# Mutations in a minibinder against protein phosphatase 2C from Lewinellaceae

Target sequence: MLFQTYSQIGTHHTDHNEDAFVVADITDSQVLLAVMDGCSMGTESHFASALVAKLLRRIAKQTGLRAFAERKAFSAGELLKQTIETLFQDLARLQADLDLDEKELLTTLILAIVDTRGAEAEIIAIGDGVINVDGQITEIDQDNKPDYLGYHLREDFAGWWAGQRRRYSAKDFLNLTLATDGVLTFRAFSHDSYRPVQEADLLRYLLDERMDEESENMIRKQILYIENTFGLRPTDDLTLVRVMI

Starting binder: RERRDNREILRALAIGFNRNEDRDEDDVEDLEDLDAFLDFLEKEREKAEKLADDDDDDEDKEAGKRFLRMLDFFIDLFEEERDFFIEKREAEEQ

A model of the two together, with the target as the first chain:
């Protein structure tokens, strides 16, 4: 099982990539994957995504240690729910303890728990983003209504969880990609003549093509190929995490 | 003043977080950047501790204690990230 990550600042951003990502082991057979897109409306736009990334790494380690100590096996679905619940509790505590404004906690999240033994994943999306499972690309758009983790910290978790429709299961997958919506922002940067491409073909190439999967630079090469062949660059921060079997 | 101080350190943390997100950097360089940022946070903590000890007003002392707790939380968080990179590098070298 190969894991690859890629993140870059968008051409319309000044100083900071507001995206974050996580690849973290939980147990010998379960891995946490995440991508986050921080809201530029916050005072420190990178803070929320980076904080959530660091909290998720801590949660993965603590959960793995607890599962080992208790000699208890958890399903990917159980781990997904437990991880999100702990994250909400940690963020709510930090908001209270540090007197954080809600605007300082605005990030999206796509989180997956991957079971490496069975090629299974359980996925939740909070806010916009993109998921690919074996060439089936799901673009997540909250009907142009912004949605962020920070909006939900004071809700009853059980009620919130029961109402979440953006949950996905993948079984027997060969290729899984989580991405921020920056992958939807490719735009022409020059008046030069370039080969035309449909967005669907671009996304399938970037999110599902794996010909060079053994190269740590595969995704960077794919981005350069898009730029050189089609004359397109992402205008927003772009982040993706890939799992290839 | 407490909110103003918190927002200034939040800005510094956001900048520091950005330094640690480069995917193409050498593990040694990442650890050096992280060590430099932890040193920065420790220095800010020493400065904040001295200011809290010098305050006469009870509310200012309590505000200073909350600020120190925030710095301790982030120091602990970045130390855990540092430990993660050390463990990752050691595993890759074996």
């Amino acid at each position: 099982m190969l894991f690859q990550t890629y993140s870059q600042i968008g051409t319309h951003h000044t100083d900071h990539n507001e995206d974050a990502f996580v690849v973290a082991d939980i147990t010998d057979s379960q891995v946490l994957l995440a991508v986050m897109d921080g809201c530029s409306m916050g005072t420190e736009s990178h803070f929320a995504s980076a904080l959530v990334a660091k909290l998720l790494r801590r949660i993965a380690k603590q959960t793995g240690l607890r599962a080992f100590a208790e000699r208890k096996a958890f399903s990917a679905g159980e781990l997904l729910k437990q991880t999100i619940e702990t994250l909400f509790q940690d963020l709510a505590r930090l908001q209270a303890d540090l007197d954080l404004d809600e605007k300082e906690l605005l990030t999206t999240l796509i989180l997956a728990i991957v079971d490496t033994r069975g090629a299974e994943a359980e996925i939740i999306a909070i806010g916009d983003g993109v998921i690919n499972v074996d060439g089936q690309i799901t673009e997540i758009d909250q009907d142009n209504k912004p949605d962020y983790l920070g909006y939900h910290l004071r809700e009853d978790f059980a009620g919130w969880w029961a109402g979440q429709r953006r949950r996905y299961s993948a079984k027997d997958f060969l290729n899984l990609t989580l991405a921020t919506d920056g992958v939807l922002t490719f735009r022409a940067f020059s008046h030069d003549s370039y080969r035309p491409v449909q967005e669907a073909d671009l996304l399938r190439y970037l999110l599902d093509e794996r010909m060079d999967e053994e190269s740590e630079n595969m995704i960077r090469k794919q981005i350069l190929y898009i730029e050189n062949t089609f004359g397109l660059r992402p205008t927003d921060d772009l982040t993706l995490v890939r799992v290839m079997i | 003043r407490e909110r103003r101080d918190n927002r200034e350190i939040l800005r510094a943390l956001a900048i520091g977080f950005n330094r640690n997100e480069d995917r193409d950097e050498d593990d040694v360089e990442d650890l050096e950047d992280l060590d430099a940022f932890l040193d920065f946070l420790e220095k800010e903590r020493e400065k904040a501790e001295k200011l809290a000890d010098d305050d006469d007003d009870d509310e200012d002392k309590e505000a200073g204690k909350r600020f120190l707790r925030m710095l301790d939380f982030f120091i602990d968080l970045f130390e855990e990230e540092r430990d993660f990179f050390i463990e990752k590098r050691e595993a890759e070298e074996q």

All structures and changes in binding described here were predicted by computation, not measured.

## Phe73 to Trp, Phe74 to Ile, Asp76 to Trp, Glu81 to Tyr

In the starting binder's third helix, Phe73 lay against target Leu55 and Leu94, and Phe74 against target Leu51 and Leu98. Binder Asp76 and Glu81 formed salt bridges with target Arg58 and Lys54, respectively. The mutant ranked lower and could not be placed reliably. Reshaping hydrophobic contacts while removing complementary charges may have been too disruptive.

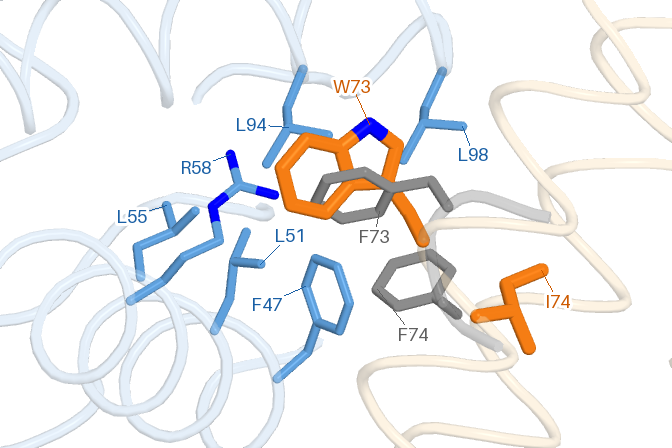
Phe73 to Trp and Phe74 to Ile near target Leu51, Leu55, Leu94 and Leu98, with old side chains gray, new ones orange and target residues blue. These views use one predicted model apiece and draw its polar contacts as dashes; only those that persist from model to model count as bonds in the text.

## Asp24 to Ser, Phe73 to Ile, Phe74 to Lys, Glu81 to Arg

This mutant altered the same phenylalanines and Glu81, plus binder loop residue Asp24, which had no steady target contact. The predicted effect was negative, and the binding geometry was uncertain. Plausibly, Lys74 brought charge to the target's leucines while Arg81 repelled target Lys54.

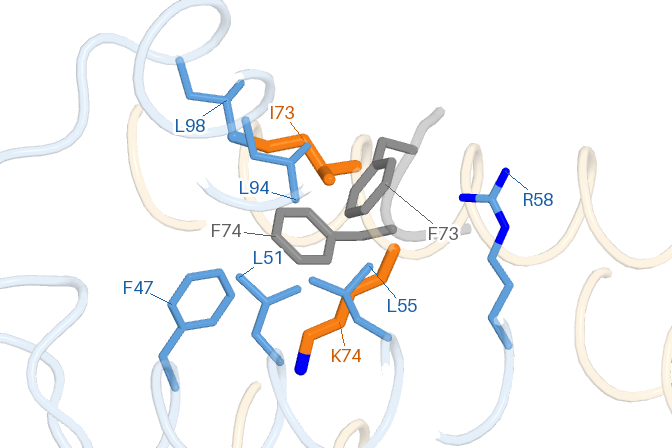
Phe73 to Ile and Phe74 to Lys near target Leu51, Leu55, Leu94 and Leu98.

## Arg11 to Lys, Phe17 to Leu, Leu77 to Met

In the binder's first helix, Arg11 formed a salt bridge with target Glu44, and Phe17 contacted target Phe47, Ala50 and Lys54. Binder Leu77 rested on target Lys54 and Arg58. The combination was computed to be favorable and became the running best.

Leu17 kept the earlier contacts and added target Leu51, Met77 kept its partners, and Lys11 touched target Glu44 without a salt bridge. Leucine may fit this hydrophobic surface better, although no mutation was tested alone.

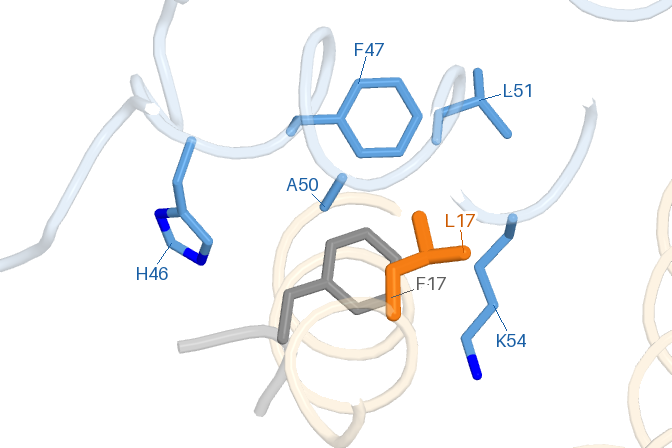
Phe17 to Leu beside target Phe47, Ala50, Leu51 and Lys54.

## Asp22 to Asn, Arg69 to Lys, Glu81 to Tyr

Binder Asp22 grazed target Phe21, while Arg69 and Glu81 paired with target Asp97 and Lys54. This mutant ranked below the running best, with no dependable docked structure. Lys69 preserved the positive charge, so losing the Glu81 salt bridge was a possible cause.

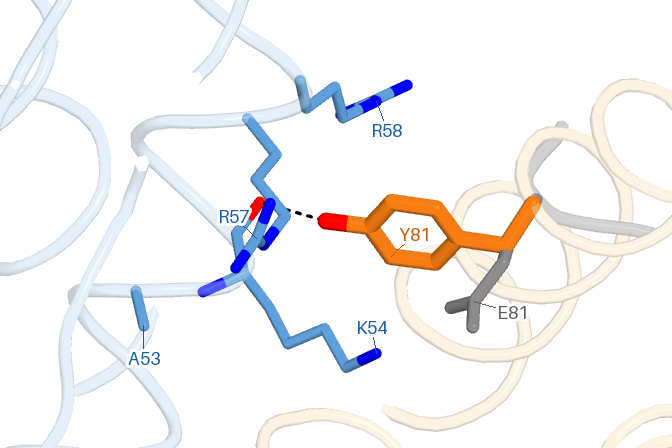
Glu81 to Tyr near target Lys54, Arg57 and Arg58.

## Ile15 to His, Phe73 to Tyr, Phe74 to Arg, Phe78 to Gln

Binder Ile15 and Phe78 only brushed target His46 and Lys54. Phe73 contacted target Leu55, Arg93 and Leu94, and Phe74 target Leu51 and Leu94. The mutations were predicted to be severely damaging. No trustworthy pose emerged, but polar groups, especially charged Arg74, probably suited the leucine patch poorly.

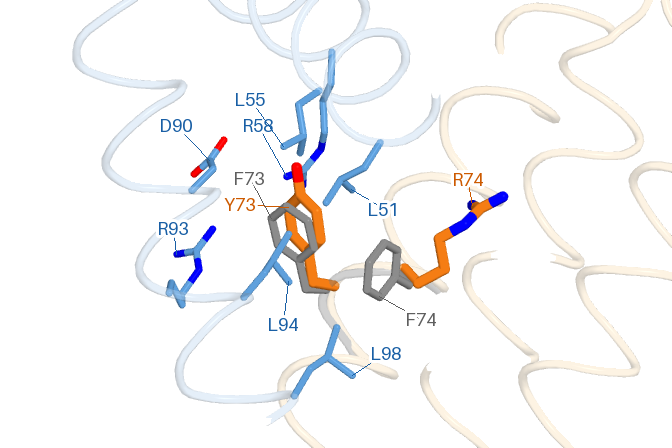
Phe73 to Tyr and Phe74 to Arg, superposed on the earlier design's pose, near target Leu51, Leu55, Leu94 and Leu98.

## Arg45 to Lys, Met70 to Ala

Arg45, in the binder's second helix, lay outside the interface, whereas Met70, in the third, touched target Leu98. The mutant ranked far higher and became the running best.

Lys45 stayed clear of the target, and Ala70 contacted target Asp97 and Leu98. Binder Arg66 gained a hydrogen bond to the target Ala96 backbone, and binder Phe67 reached target Leu98. The smaller side chain may have let the helix settle closer, though its contribution was not isolated.

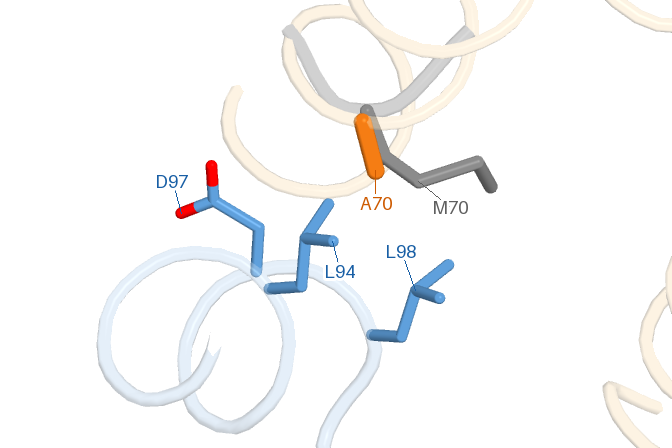
Met70 to Ala beside target Leu94, Asp97 and Leu98.

## Arg66 to Ser, Phe74 to Ala

Binder Arg66 bonded to the target Ala96 backbone and touched target Asp97, while Phe74 met target Leu51, Leu94 and Leu98. The predicted effect was strongly negative. Ser66 retained only the Asp97 contact, and Ala74 lost its hold on the target. Both side chains were apparently too short.

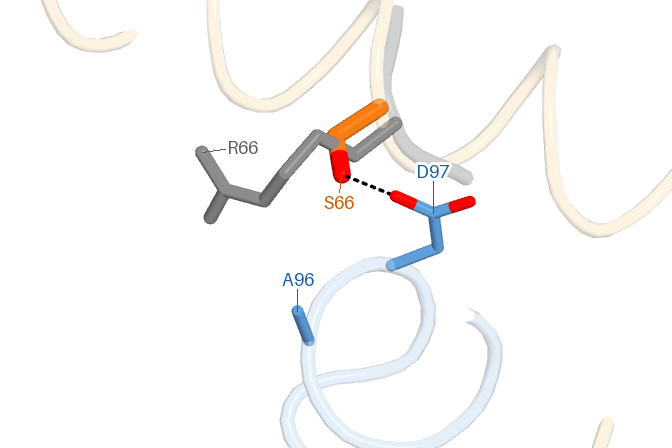
Arg66 to Ser beside target Ala96 and Asp97.

## Lys11 to Tyr, Glu21 to Asp, Asp76 to Gly, Glu81 to Trp

Binder Lys11 rested on target Glu44, Glu21 and Asp76 lightly touched target Arg57 and Arg58, and Glu81 paired with target Lys54. The set was computed to be highly unfavorable.

The binder shifted. Tyr11 added target Phe47 and a hydrogen bond to target Glu104, Asp21 met target Val23, and Trp81 met target Arg57. These gains seemingly failed to offset the lost salt bridge and the departure of binder Leu10 from target Phe47. Gly76 lacked contacts and may have weakened its helix.

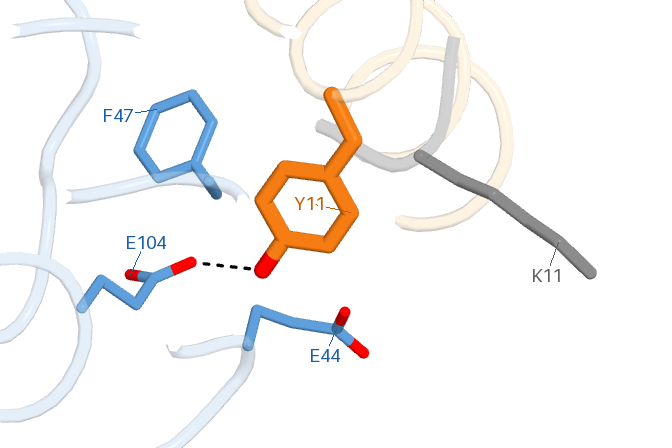
Lys11 to Tyr near target Glu44, Phe47 and Glu104.

## Leu13 to Asn, Phe74 to Tyr

Binder Leu13 lay against target Phe47, and Phe74 against target Leu51, Leu94 and Leu98. This mutant ranked far lower. In its displaced pose, Asn13 lost contact, Tyr74 only skimmed the target, and binder Glu8 approached the like-charged target Glu44. Added polarity probably disturbed the hydrophobic interface.

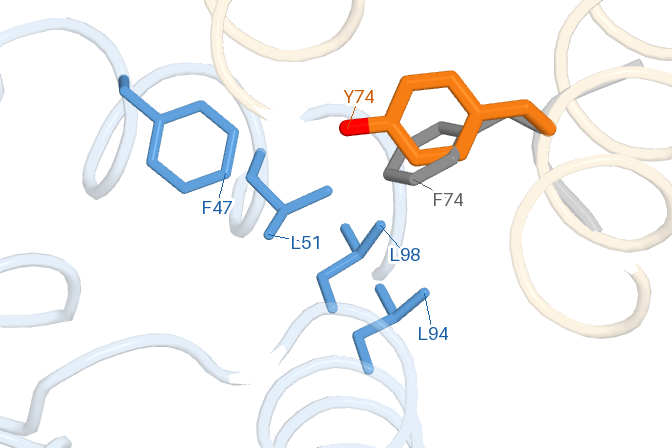
Phe74 to Tyr near target Phe47, Leu51, Leu94 and Leu98.

## Ala14 to His, Leu17 to Tyr, Glu21 to Asp, Glu81 to Phe

Binder Ala14 contacted target Glu44, His46 and Phe47, and Leu17 target Phe47, Ala50, Leu51 and Lys54. Glu21 grazed target Arg57, and Glu81 paired with target Lys54. The mutations were predicted to be tolerated, ranking about level with the running best, which was retained.

The binder moved, leaving His14 on target Phe47, Asp21 on target Val23, and the Tyr17 backbone bonded to target Lys54. Phe81 lay along target Lys54, Arg57 and Arg58, perhaps compensating for the missing salt bridge.

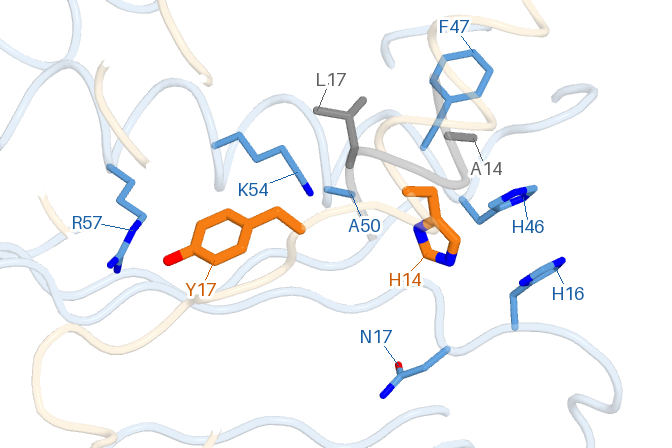
Ala14 to His and Leu17 to Tyr near target His46, Phe47, Ala50 and Lys54.

## Asp22 to His, Glu25 to Leu, Val28 to Ala, Glu90 to Ala

Of these binder residues, only Asp22 reached the target, lightly touching Phe21. The combination was predicted to be advantageous and became the running best.

His22 contacted target Ala20 and Phe21 and hydrogen-bonded to the Phe21 backbone, while its own backbone bonded to target Arg57. The backbone of binder Arg19 also engaged target Lys54. The other new residues stayed off the interface, suggesting, without proving, that histidine helped by anchoring the loop.

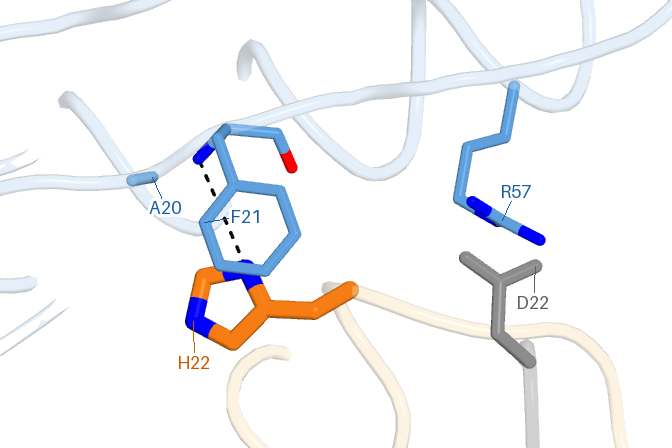
Asp22 to His beside target Ala20, Phe21 and Arg57, with the old binder superposed on the new pose.

## Glu81 to Asn, Phe84 to Asp

Binder Glu81 paired with target Lys54, and Phe84 rested on target Lys61. The predicted effect was negative. Asp84 formed a salt bridge with target Lys61, but Asn81 scarcely reached target Lys54, and binder Arg19 and His22 lost hydrogen bonds. The new charge pair apparently did not cover these losses.

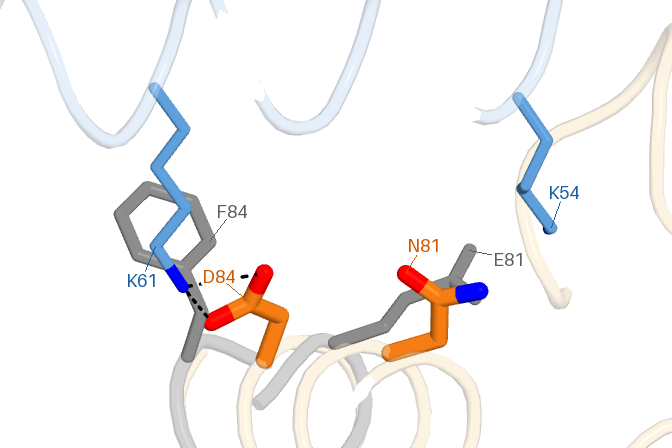
Phe84 to Asp and Glu81 to Asn beside target Lys54 and Lys61.

## Arg69 to Glu, Glu81 to Gln

Binder Arg69 and Glu81 formed salt bridges with target Asp97 and Lys54. Replacing both was computed to be strongly unfavorable. Glu69 placed negative charge beside target Asp97, and Gln81 offered target Lys54 only a hydrogen bond. Repulsion probably compounded the loss of both ion pairs.

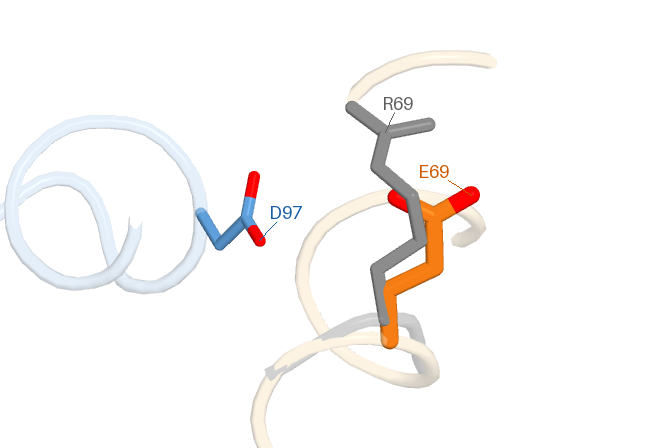
Arg69 to Glu beside target Asp97.

## Leu13 to Ser, Arg19 to Leu, Arg23 to Gly, Glu81 to Gln

Binder Leu13 brushed target Phe47 and Leu98, and Arg23 target Arg57. The Arg19 backbone and Glu81 side chain both engaged target Lys54. The mutant ranked far below the running best.

The pose changed, both bonds to target Lys54 disappeared, and Ser13 barely reached that lysine. Binder Leu10 left target Phe47, as in the Asn13 mutant, hinting that Leu13 helped position the first helix.

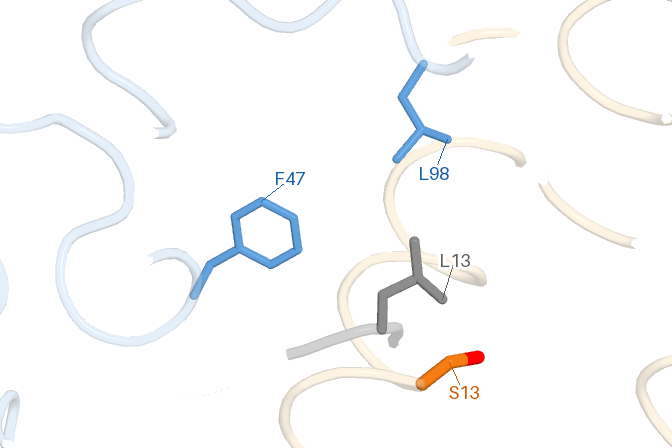
Leu13 to Ser near target Phe47 and Leu98.

## Asn6 to Gln, Arg69 to Asp

Binder Asn6 hydrogen-bonded to the target Leu98 backbone, and Arg69 paired with target Asp97. These mutations were predicted to be damaging. Gln6 lost the hydrogen bond, and Asp69 sat near target Asp97, again suggesting repulsion between acids.

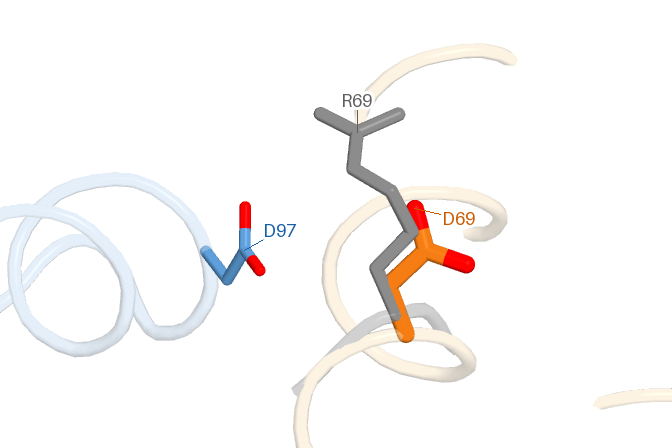
Arg69 to Asp beside target Asp97.

## Asn6 to Gln, Asn18 to Tyr, Arg23 to Gly

Binder Asn6 bonded to the target Leu98 backbone, Asn18 touched target His46, and Arg23 grazed target Arg57. The mutant ranked lower. Tyr18 added target His16 and a hydrogen bond to the target Asn17 backbone, but Gln6 and Gly23 made no steady contact. Binder Leu17, Arg19 and His22 also lost interactions, which may have outweighed the gains.

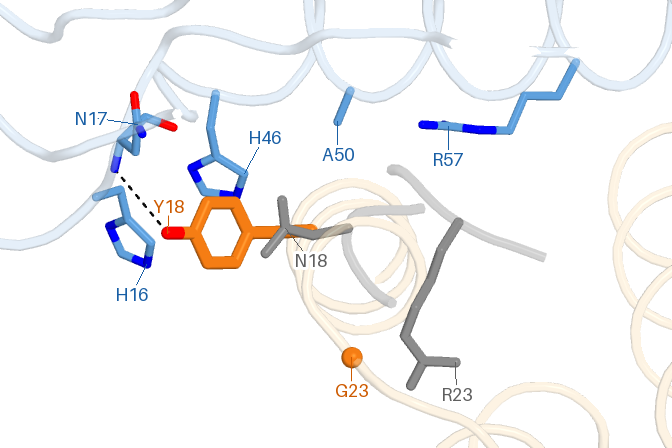
Asn18 to Tyr and Arg23 to Gly near target His16, Asn17, His46 and Arg57.

## Final design and target preferences

The best design ranked far above the start and had a confidently predicted interface. It carried Arg11 to Lys, Phe17 to Leu, Asp22 to His, Glu25 to Leu, Val28 to Ala, Arg45 to Lys, Met70 to Ala, Leu77 to Met and Glu90 to Ala.

Final binder: RERRDNREILKALAIGLNRNEHRDLDDAEDLEDLDAFLDFLEKEKEKAEKLADDDDDDEDKEAGKRFLRALDFFIDMFEEERDFFIEKRAAEEQ

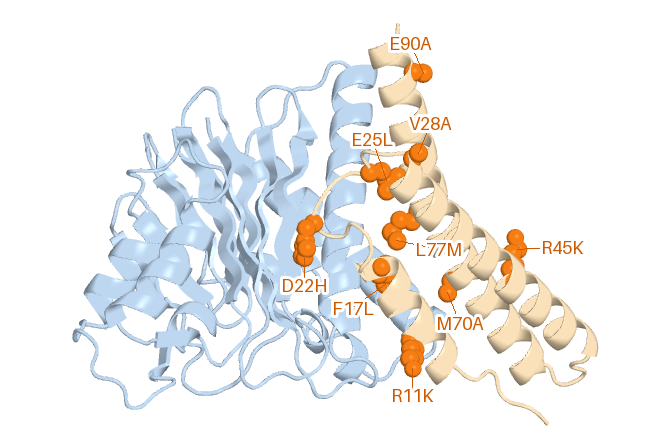
The final complex, with the target pale blue, the binder pale orange and side chains that differ from the start as orange spheres.

Although mutations were only tested in groups, the predictions favored a hydrophobic center: binder Leu10 and Leu17 against target Phe47, Phe73 and Phe74 on the target's leucines, and a small Ala70 beside target Leu98. Around it, they favored binder Arg69 opposite target Asp97, Glu81 opposite target Lys54, and backbone-directed hydrogen bonds from Asn6, His22 and Arg66.

They disfavored polar residues at binder position 13, acids at 69, and every tested replacement of Phe73 or Phe74. Removing the charge at 81 was tolerated only in a repositioned mutant with phenylalanine there.